User: How can a binder grip a site where aromatic and aliphatic side chains lie among acidic ones, so that covering greasy surface also means accommodating charge? The target is a DUF4304 domain-containing protein from Herbaspirillum, and the binder is a nanobody, numbered sequentially along its chain.

Target: MSTFGQKRTFDSPNRGLKMPSLPTRSSQLIGDVITLGPAPLLKSLGFRKKGHHFFRASKDATCHVRFQSSQWNSPDRSSFTLNLWTYLPALAIANGEVIIVEPAKQIFAHCGTRIGHLLPQQEDYWWQISDPSEVPQIADEVRSAVEKYAIPYLEKAVTLQGISELSGYFPGVGCFPTRSKANALRLLGREQEAVAVEHALEVQKKAGASGLGR

Starting nanobody: QVQLQESGGGLVQPGGSLRLSCAASGDTYYPARMGWYRQAPGHQRELVAVKYLFGSPIYTESVKGRFTISRDNARKMVYLQMNSLKPEDTAVYYCNAGYNRRSGGPVERYDYWGQGTQVTVSS

Predicted starting complex, target first:
């Protein structure tokens, strides 16, 4: 029986202990999950890494997978999720941006999402590691999510045409930021669709501002 | 409030088949895990099978090769196809759904259970 279905018990806090330069227990557990599960898969698919940020350059784009730790983590709470994006020099040019050559420095998405949004009805999804015995099962879950959801999304998002098709391919999934979708459509010669995307974005911005909605 | 609705239990002869179904409702999150447990009279509830949202299914040893768990994530459904049933499979089968939920703070784990459905394997 996995401990996933059980309530966590909070252990005693580290009172008065200074731990400035050592990895946190949370950081080590997340690192162990990454090493055991998704990292071998990503490396076999040609990704390189810096820290918890994996990237793979292709002809006209770079794919990115970055593991994000929760700001709420503690010695007894180790939660994380995945951010996925592509960087396209053609969209950088269309956006008036300076082209960033080194993949590890491409920290702004042209087309991205968090992995939980690849499921139609969820806005977010976070794994939580309650103790080291869960590492193998969580590593398998993360590897499977990367293989079945992250990689297909990224492979679609490496082309202008793929970006234009994302919401049809992954229901409820958009290309964020939306400006890049409009520019992708323009680069494809689909001006009316690009204008429609920009108009929808302006309507959404006005509704958010007037309703204080999030 | 999460609610689990089970169906598909019944009486079957040894060697027969049944298919259990369970729907989760009342939450916008997908369950992180859905599964089946069973309890025979005088025994503790035991895991039968669990399917995680992204990972491989897990089965207890006595059902491997005979039972297959599957999920329909969009519909928040889990199924258990039970083949080559044996008298020792006789039990109340409970659906379980576990959630990892976050509402602006830390991720918390929640588990919900169905009312159970009787499976009886006898000649």

Advisor: Its binding loops, CDR1 to CDR3, must combine close packing with partners for the polar groups they bury. Every structure and binding outcome here is computed, and none is measured.

User: Binder Tyr30 in CDR1 rests on target Pro120 and Gln121, and Val107 in CDR3 on target Ser79, Trp126 and Gln128. True or false: Tyr30Pro with Val107Tyr costs binding.

Advisor: True, predicted binding falls sharply. No reliable pose emerges, so neither mutation can be singled out.

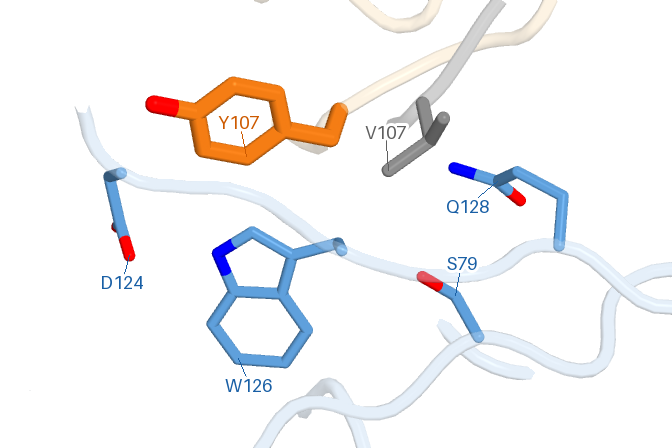
Val107Tyr near target Ser79, Trp126 and Gln128, with the old side chain gray, the new one orange and target residues blue. Throughout, dashed lines are the polar contacts of just the one model drawn; the text goes by what most predictions agree on, which may be fewer bonds.

User: Does Val107Pro alone, at that same contact, improve binding?

Advisor: No, it is predicted to bind worse. Its placement is uncertain, but losing valine's packing may contribute.

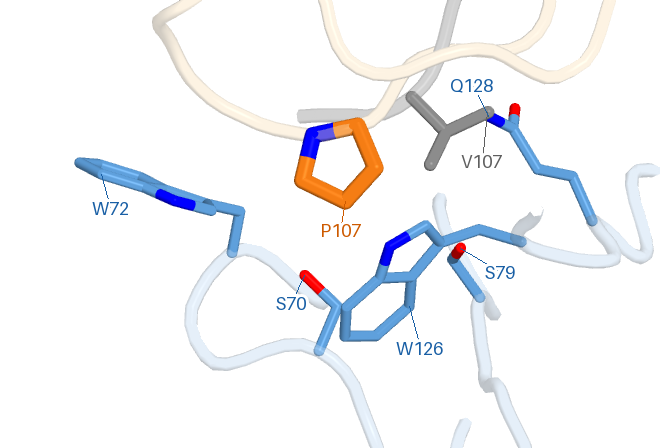
Val107Pro beside target Ser70, Ser79 and Trp126.

User: Binder Gly55 in CDR2 grazes target Asp140, Glu141 and Ser144. In CDR3, Gly104 grazes target Trp72, while Arg109 hydrogen-bonds to target Gln128 and Ser130 and forms a salt bridge with Glu134. Is binding worse or better with Gly55Arg, Gly104Arg and Arg109Ser?

Advisor: Far worse in the prediction, with no dependable pose. Serine probably cannot replace arginine's polar network, though either glycine change could also hurt.

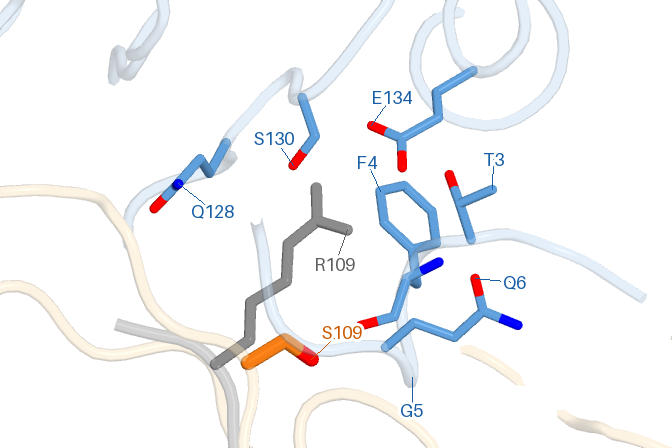
Arg109Ser overlaid on the earlier pose, near target Gln128, Ser130 and Glu134.

User: Binder Pro106 in CDR3 lies against target Trp72 and Arg77. What does Pro106Arg do to affinity?

Advisor: It reduces predicted affinity. The geometry is unresolved, but the loop may lose rigidity while bringing positive charge toward target Arg77.

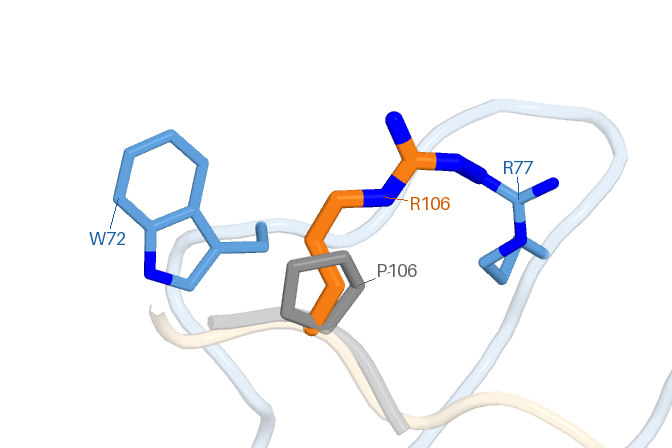
Pro106Arg beside target Trp72 and Arg77.

User: Binder Tyr30 touches target Pro120 and Gln121. In CDR3, Gly105 brushes target Trp72 and Asp111 has no lasting contact. Do Tyr30Gly, Gly105Tyr and Asp111Ser enhance affinity over the running best?

Advisor: No, modelled affinity is diminished. Lost tyrosine packing is one possible cause, though there is no trustworthy pose to check.

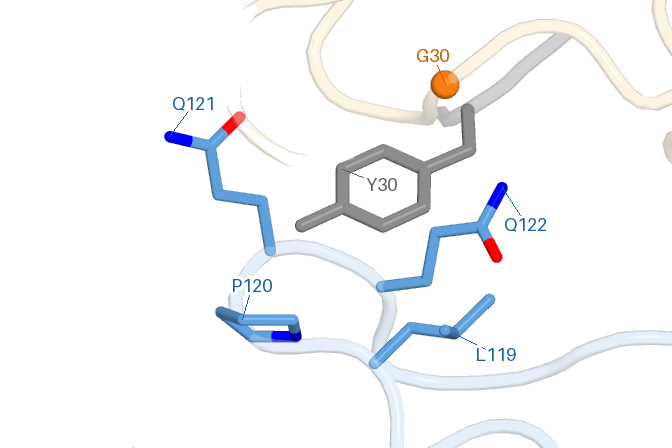
Tyr30Gly overlaid on the earlier pose, near target Pro120 and Gln121.

User: Binder Arg33 in CDR1 makes no persistent target contact. True or false: Arg33Ser costs binding.

Advisor: True, predicted binding drops. The contacts do not explain why.

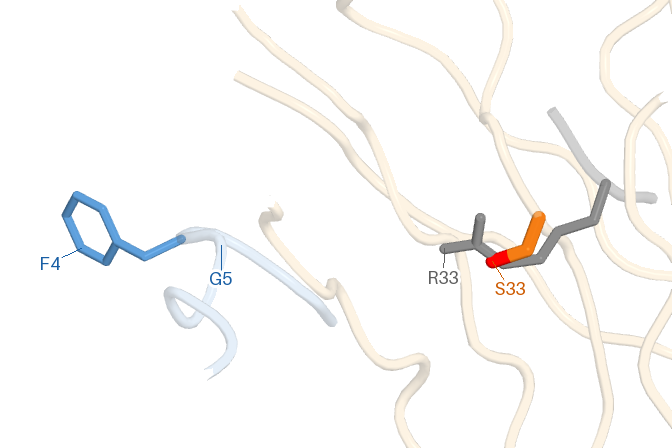
Arg33Ser near target Phe4 and Gly5.

User: Binder Thr28 in CDR1 skims target Gln121, and Tyr52 in CDR2 leans on target Gln137 and Glu141. Do Thr28Gly, Tyr52Arg and Asp111Val improve binding?

Advisor: No, computed binding is worse and the pose uncertain. The aromatic ring may be missed against that target helix.

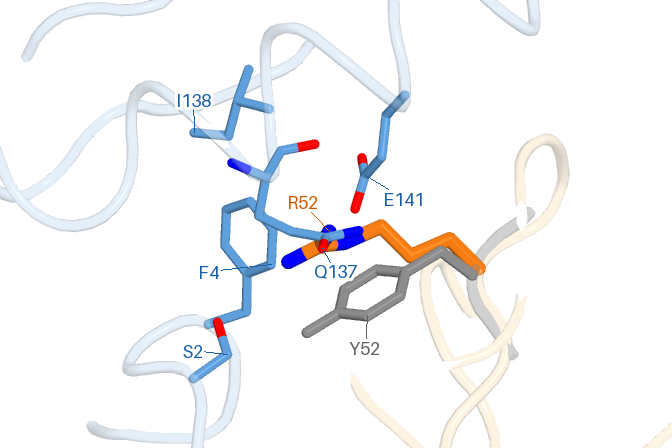
Tyr52Arg overlaid on the earlier pose, near target Gln137 and Glu141.

User: Is binding worse or better with Thr28Val and Arg33Trp, at those two largely unengaged CDR1 positions?

Advisor: Worse, by prediction. No clear pose emerges, and the old contacts offer no explanation.

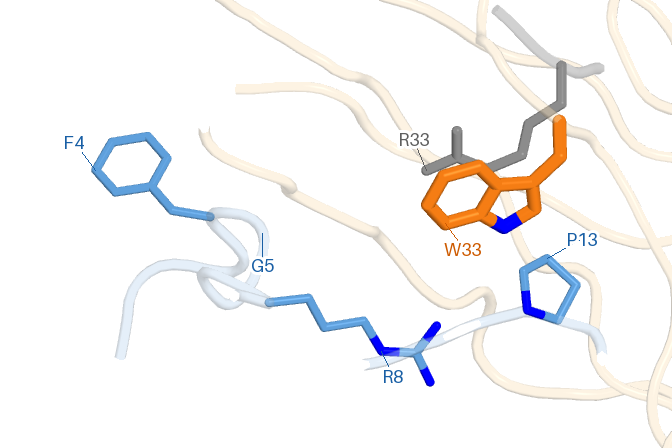
Arg33Trp near target Phe4, Arg8 and Pro13.

User: Binder Arg109 pairs with target Glu134, whereas Asp111 has no regular target partner. What do Arg109Pro and Asp111Tyr do to affinity?

Advisor: They greatly reduce expected affinity. The complex is poorly defined, but proline lacks arginine's charge and hydrogen-bond donors, a plausible cause.

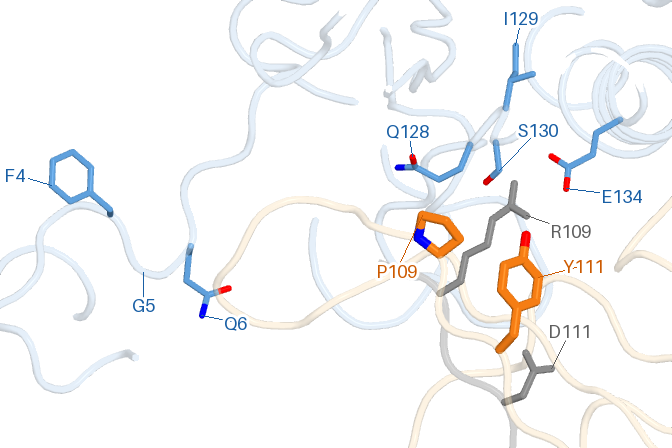
Arg109Pro and Asp111Tyr with target Gln128, Ser130 and Glu134.

User: Binder Phe54 in CDR2 nestles among target Leu119, Tyr125, Trp127, Glu141, Ala145 and Tyr149. Binder Arg102 in CDR3 pairs with target Asp124 and touches Trp126, close to the positive Arg114. Do Phe54Leu and Arg102Glu, plus Pro106Asn by target Trp72, enhance affinity?

Advisor: No, predicted affinity is greatly diminished, with no settled pose. Glutamate may repel target Asp124, and the other mutations may sacrifice packing.

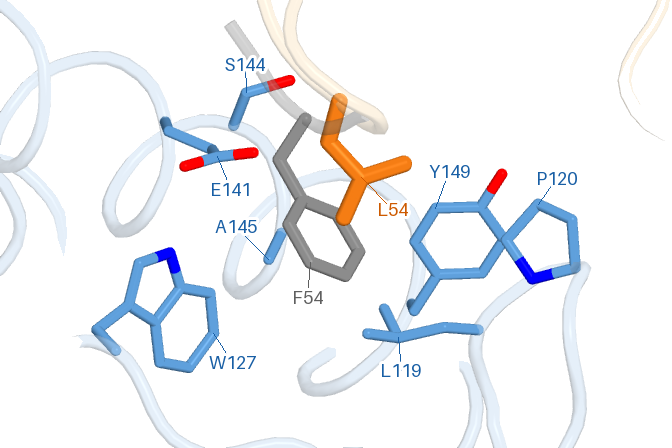
Phe54Leu among target Leu119, Trp127, Ala145 and Tyr149.

User: Binder Leu53 in CDR2 touches target Tyr125, beside that pocket. True or false: Leu53Ile, Phe54Tyr and Arg109Met cost binding.

Advisor: True, much predicted binding is lost. Without a reliable pose, the suspects include methionine's inability to form a salt bridge and a hydroxyl entering a greasy pocket.

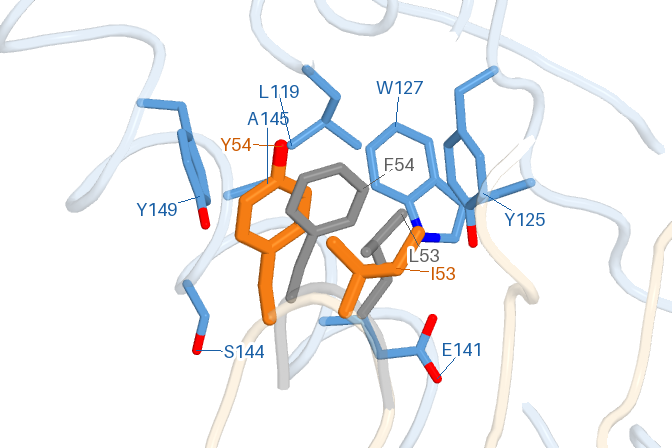
Phe54Tyr and Leu53Ile overlaid on the earlier pose, near target Tyr125 and Trp127.

User: Binder Ala32 in CDR1, like Leu53, contacts target Tyr125. Is binding worse or better with Ala32Leu and Leu53Ile?

Advisor: Worse in the model, so the starting design remains the running best. Placement is unclear, though altered branching might fit poorly around that ring.

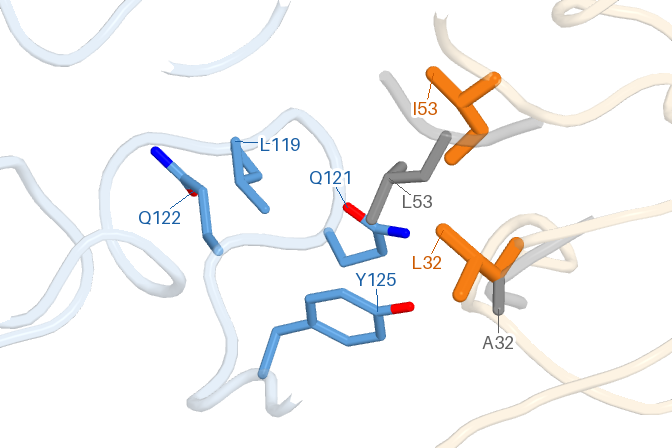
Leu53Ile and Ala32Leu near target Leu119 and Tyr125.

User: Binder Arg102 pairs with target Asp124, Pro106 meets target Trp72, and Val107 meets target Trp126. What do Arg102Asn, Pro106Arg and Val107Pro do to affinity?

Advisor: They raise predicted affinity greatly, making this candidate the running best. Asn102 hydrogen-bonds to target Asp124 and still touches Trp126. Arg106 lies on target Trp72, though near Arg77, and Pro107 fits against target Ser70, Ser79 and Trp126. Binder Glu108 loses its salt bridge to target Arg77.

Pro106Arg and Val107Pro each hurt alone, so context matters. Perhaps the three reshape the loop together while relieving repulsion from target Arg114.

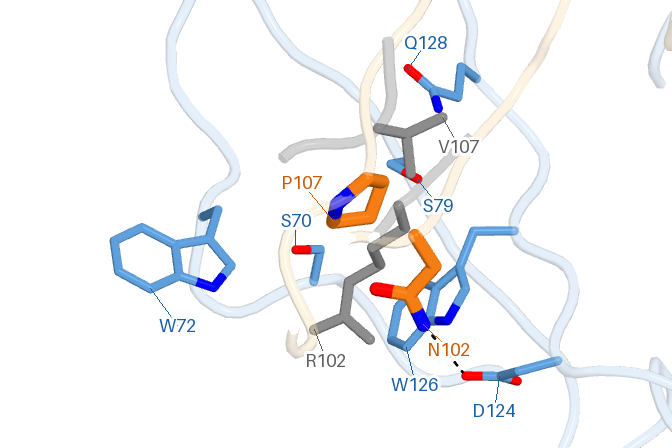
Val107Pro and Arg102Asn with target Ser79, Asp124 and Trp126.

User: Binder Ala32 now only brushes target Tyr125. Does Ala32Arg enhance affinity over the running best?

Advisor: Yes, predicted affinity is enhanced, and the mutation carries forward. Arg32 forms a salt bridge with target Glu141, and binder Tyr29 gains contacts with target Gln121 and Glu123. These probably outweigh the contacts that binder Tyr52 and Leu53 give up.

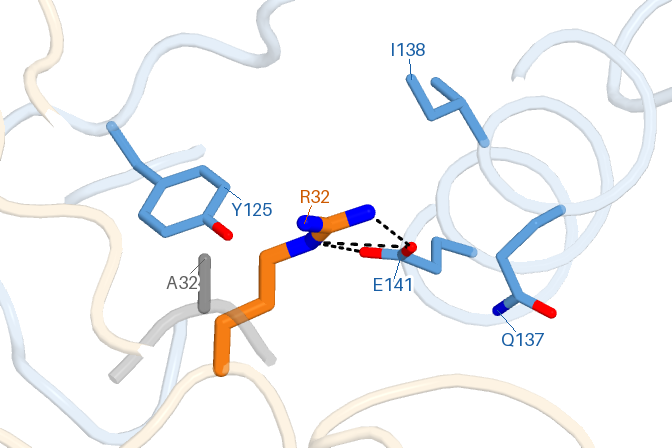
Ala32Arg near target Tyr125 and Glu141.

User: Binder Tyr52 rests on target Gln137 and Glu141, Asn102 bonds to the backbone of target Asp124, and Arg109 to that of target Gln128. True or false: Tyr52Phe, Asn102Asp and Arg109Lys cost binding.

Advisor: True, predicted binding drops steeply, and the running best stands. Phe52 keeps the packing and Lys109 the salt bridge to target Glu134, but both backbone hydrogen bonds disappear. Their loss, plus negative charge near target Asp124, may explain why such conservative mutations cost so much.

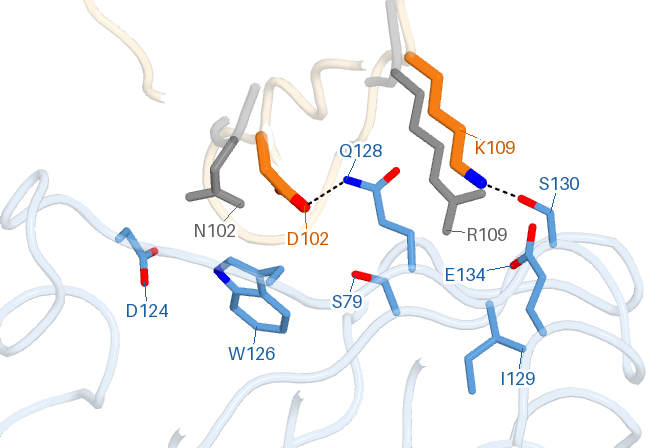
Arg109Lys and Asn102Asp with target Asp124, Gln128 and Glu134.

User: Binder Tyr52 lies along the target helix, and Phe54 fills the pocket by target Trp127. Do Tyr52Arg and Phe54Trp improve binding?

Advisor: No, modelled binding is far worse, with no convincing pose. Tryptophan may be too large, although Tyr52Arg also appears in an earlier losing candidate.

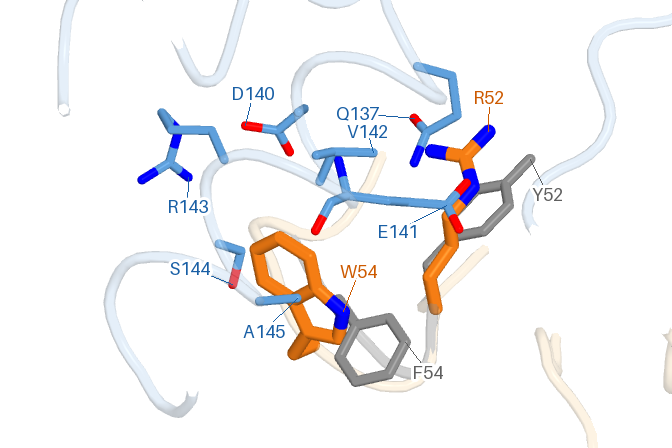
Phe54Trp and Tyr52Arg overlaid on the earlier pose, near target Gln137, Glu141 and Ala145.

User: Binder Tyr30 touches target Pro120 and makes a backbone hydrogen bond to Gln121. Is binding worse or better with Tyr30Leu, plus Phe54Met in the pocket?

Advisor: Better, by prediction, and both are kept. Leu30 retains that bond and lies against target Pro120 and Gln121. Met54 contacts target Leu119, Tyr125, Trp127, Glu141 and Ala145, but no longer Pro120 or Tyr149. Flexible hydrophobic chains may settle in more easily than rings, though neither mutation is isolated.

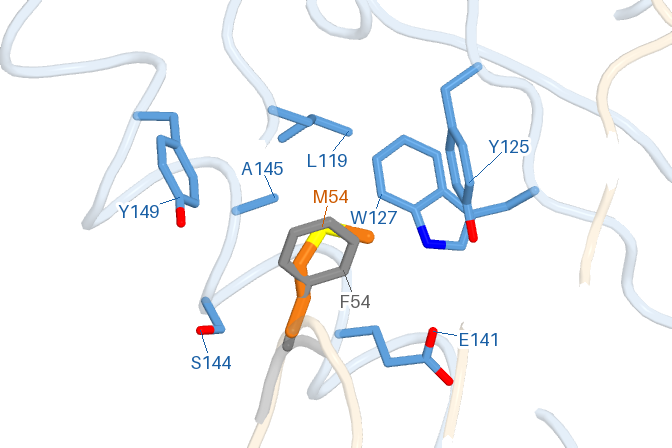
Phe54Met among target Leu119, Tyr125, Trp127 and Ala145.

User: Which candidate is best overall?

Advisor: That one, carrying Tyr30Leu, Ala32Arg, Phe54Met, Arg102Asn, Pro106Arg and Val107Pro. It is predicted to bind far better than the start, with a confidently modelled interface.

Final nanobody: QVQLQESGGGLVQPGGSLRLSCAASGDTYLPRRMGWYRQAPGHQRELVAVKYLMGSPIYTESVKGRFTISRDNARKMVYLQMNSLKPEDTAVYYCNAGYNRNSGGRPERYDYWGQGTQVTVSS

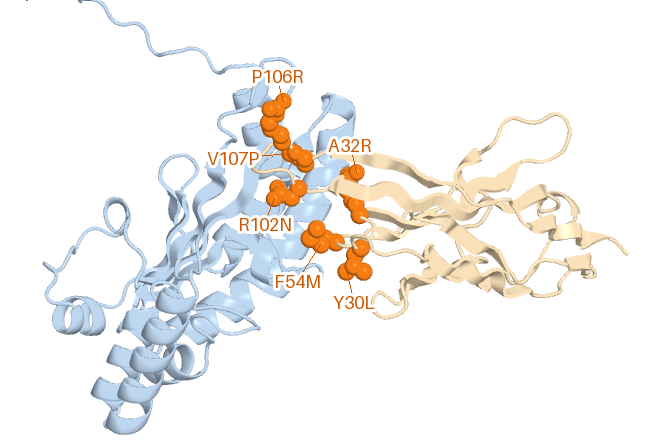
The final complex, with the target pale blue, the binder pale orange and side chains differing from the start as orange spheres.

User: So what does this target want from a binder?

Advisor: The predictions favor hydrophobic packing bordered by well-matched polar groups. On the binder, that means Leu30 against target Pro120, Tyr52 along the helix, and Met54 in the pocket by target Trp127. Binder Arg32 and Arg109 answer target Glu141 and Glu134, and only Arg32's benefit is shown by a single mutation. In CDR3, neutral Asn102 beside target Asp124, Arg106 on target Trp72 and Pro107 on target Trp126 are favored as a set.

The predictions discourage replacing binder Arg33 or Arg109, putting an acid at 102, or enlarging the ring at 54, although most of that evidence comes from combined mutations.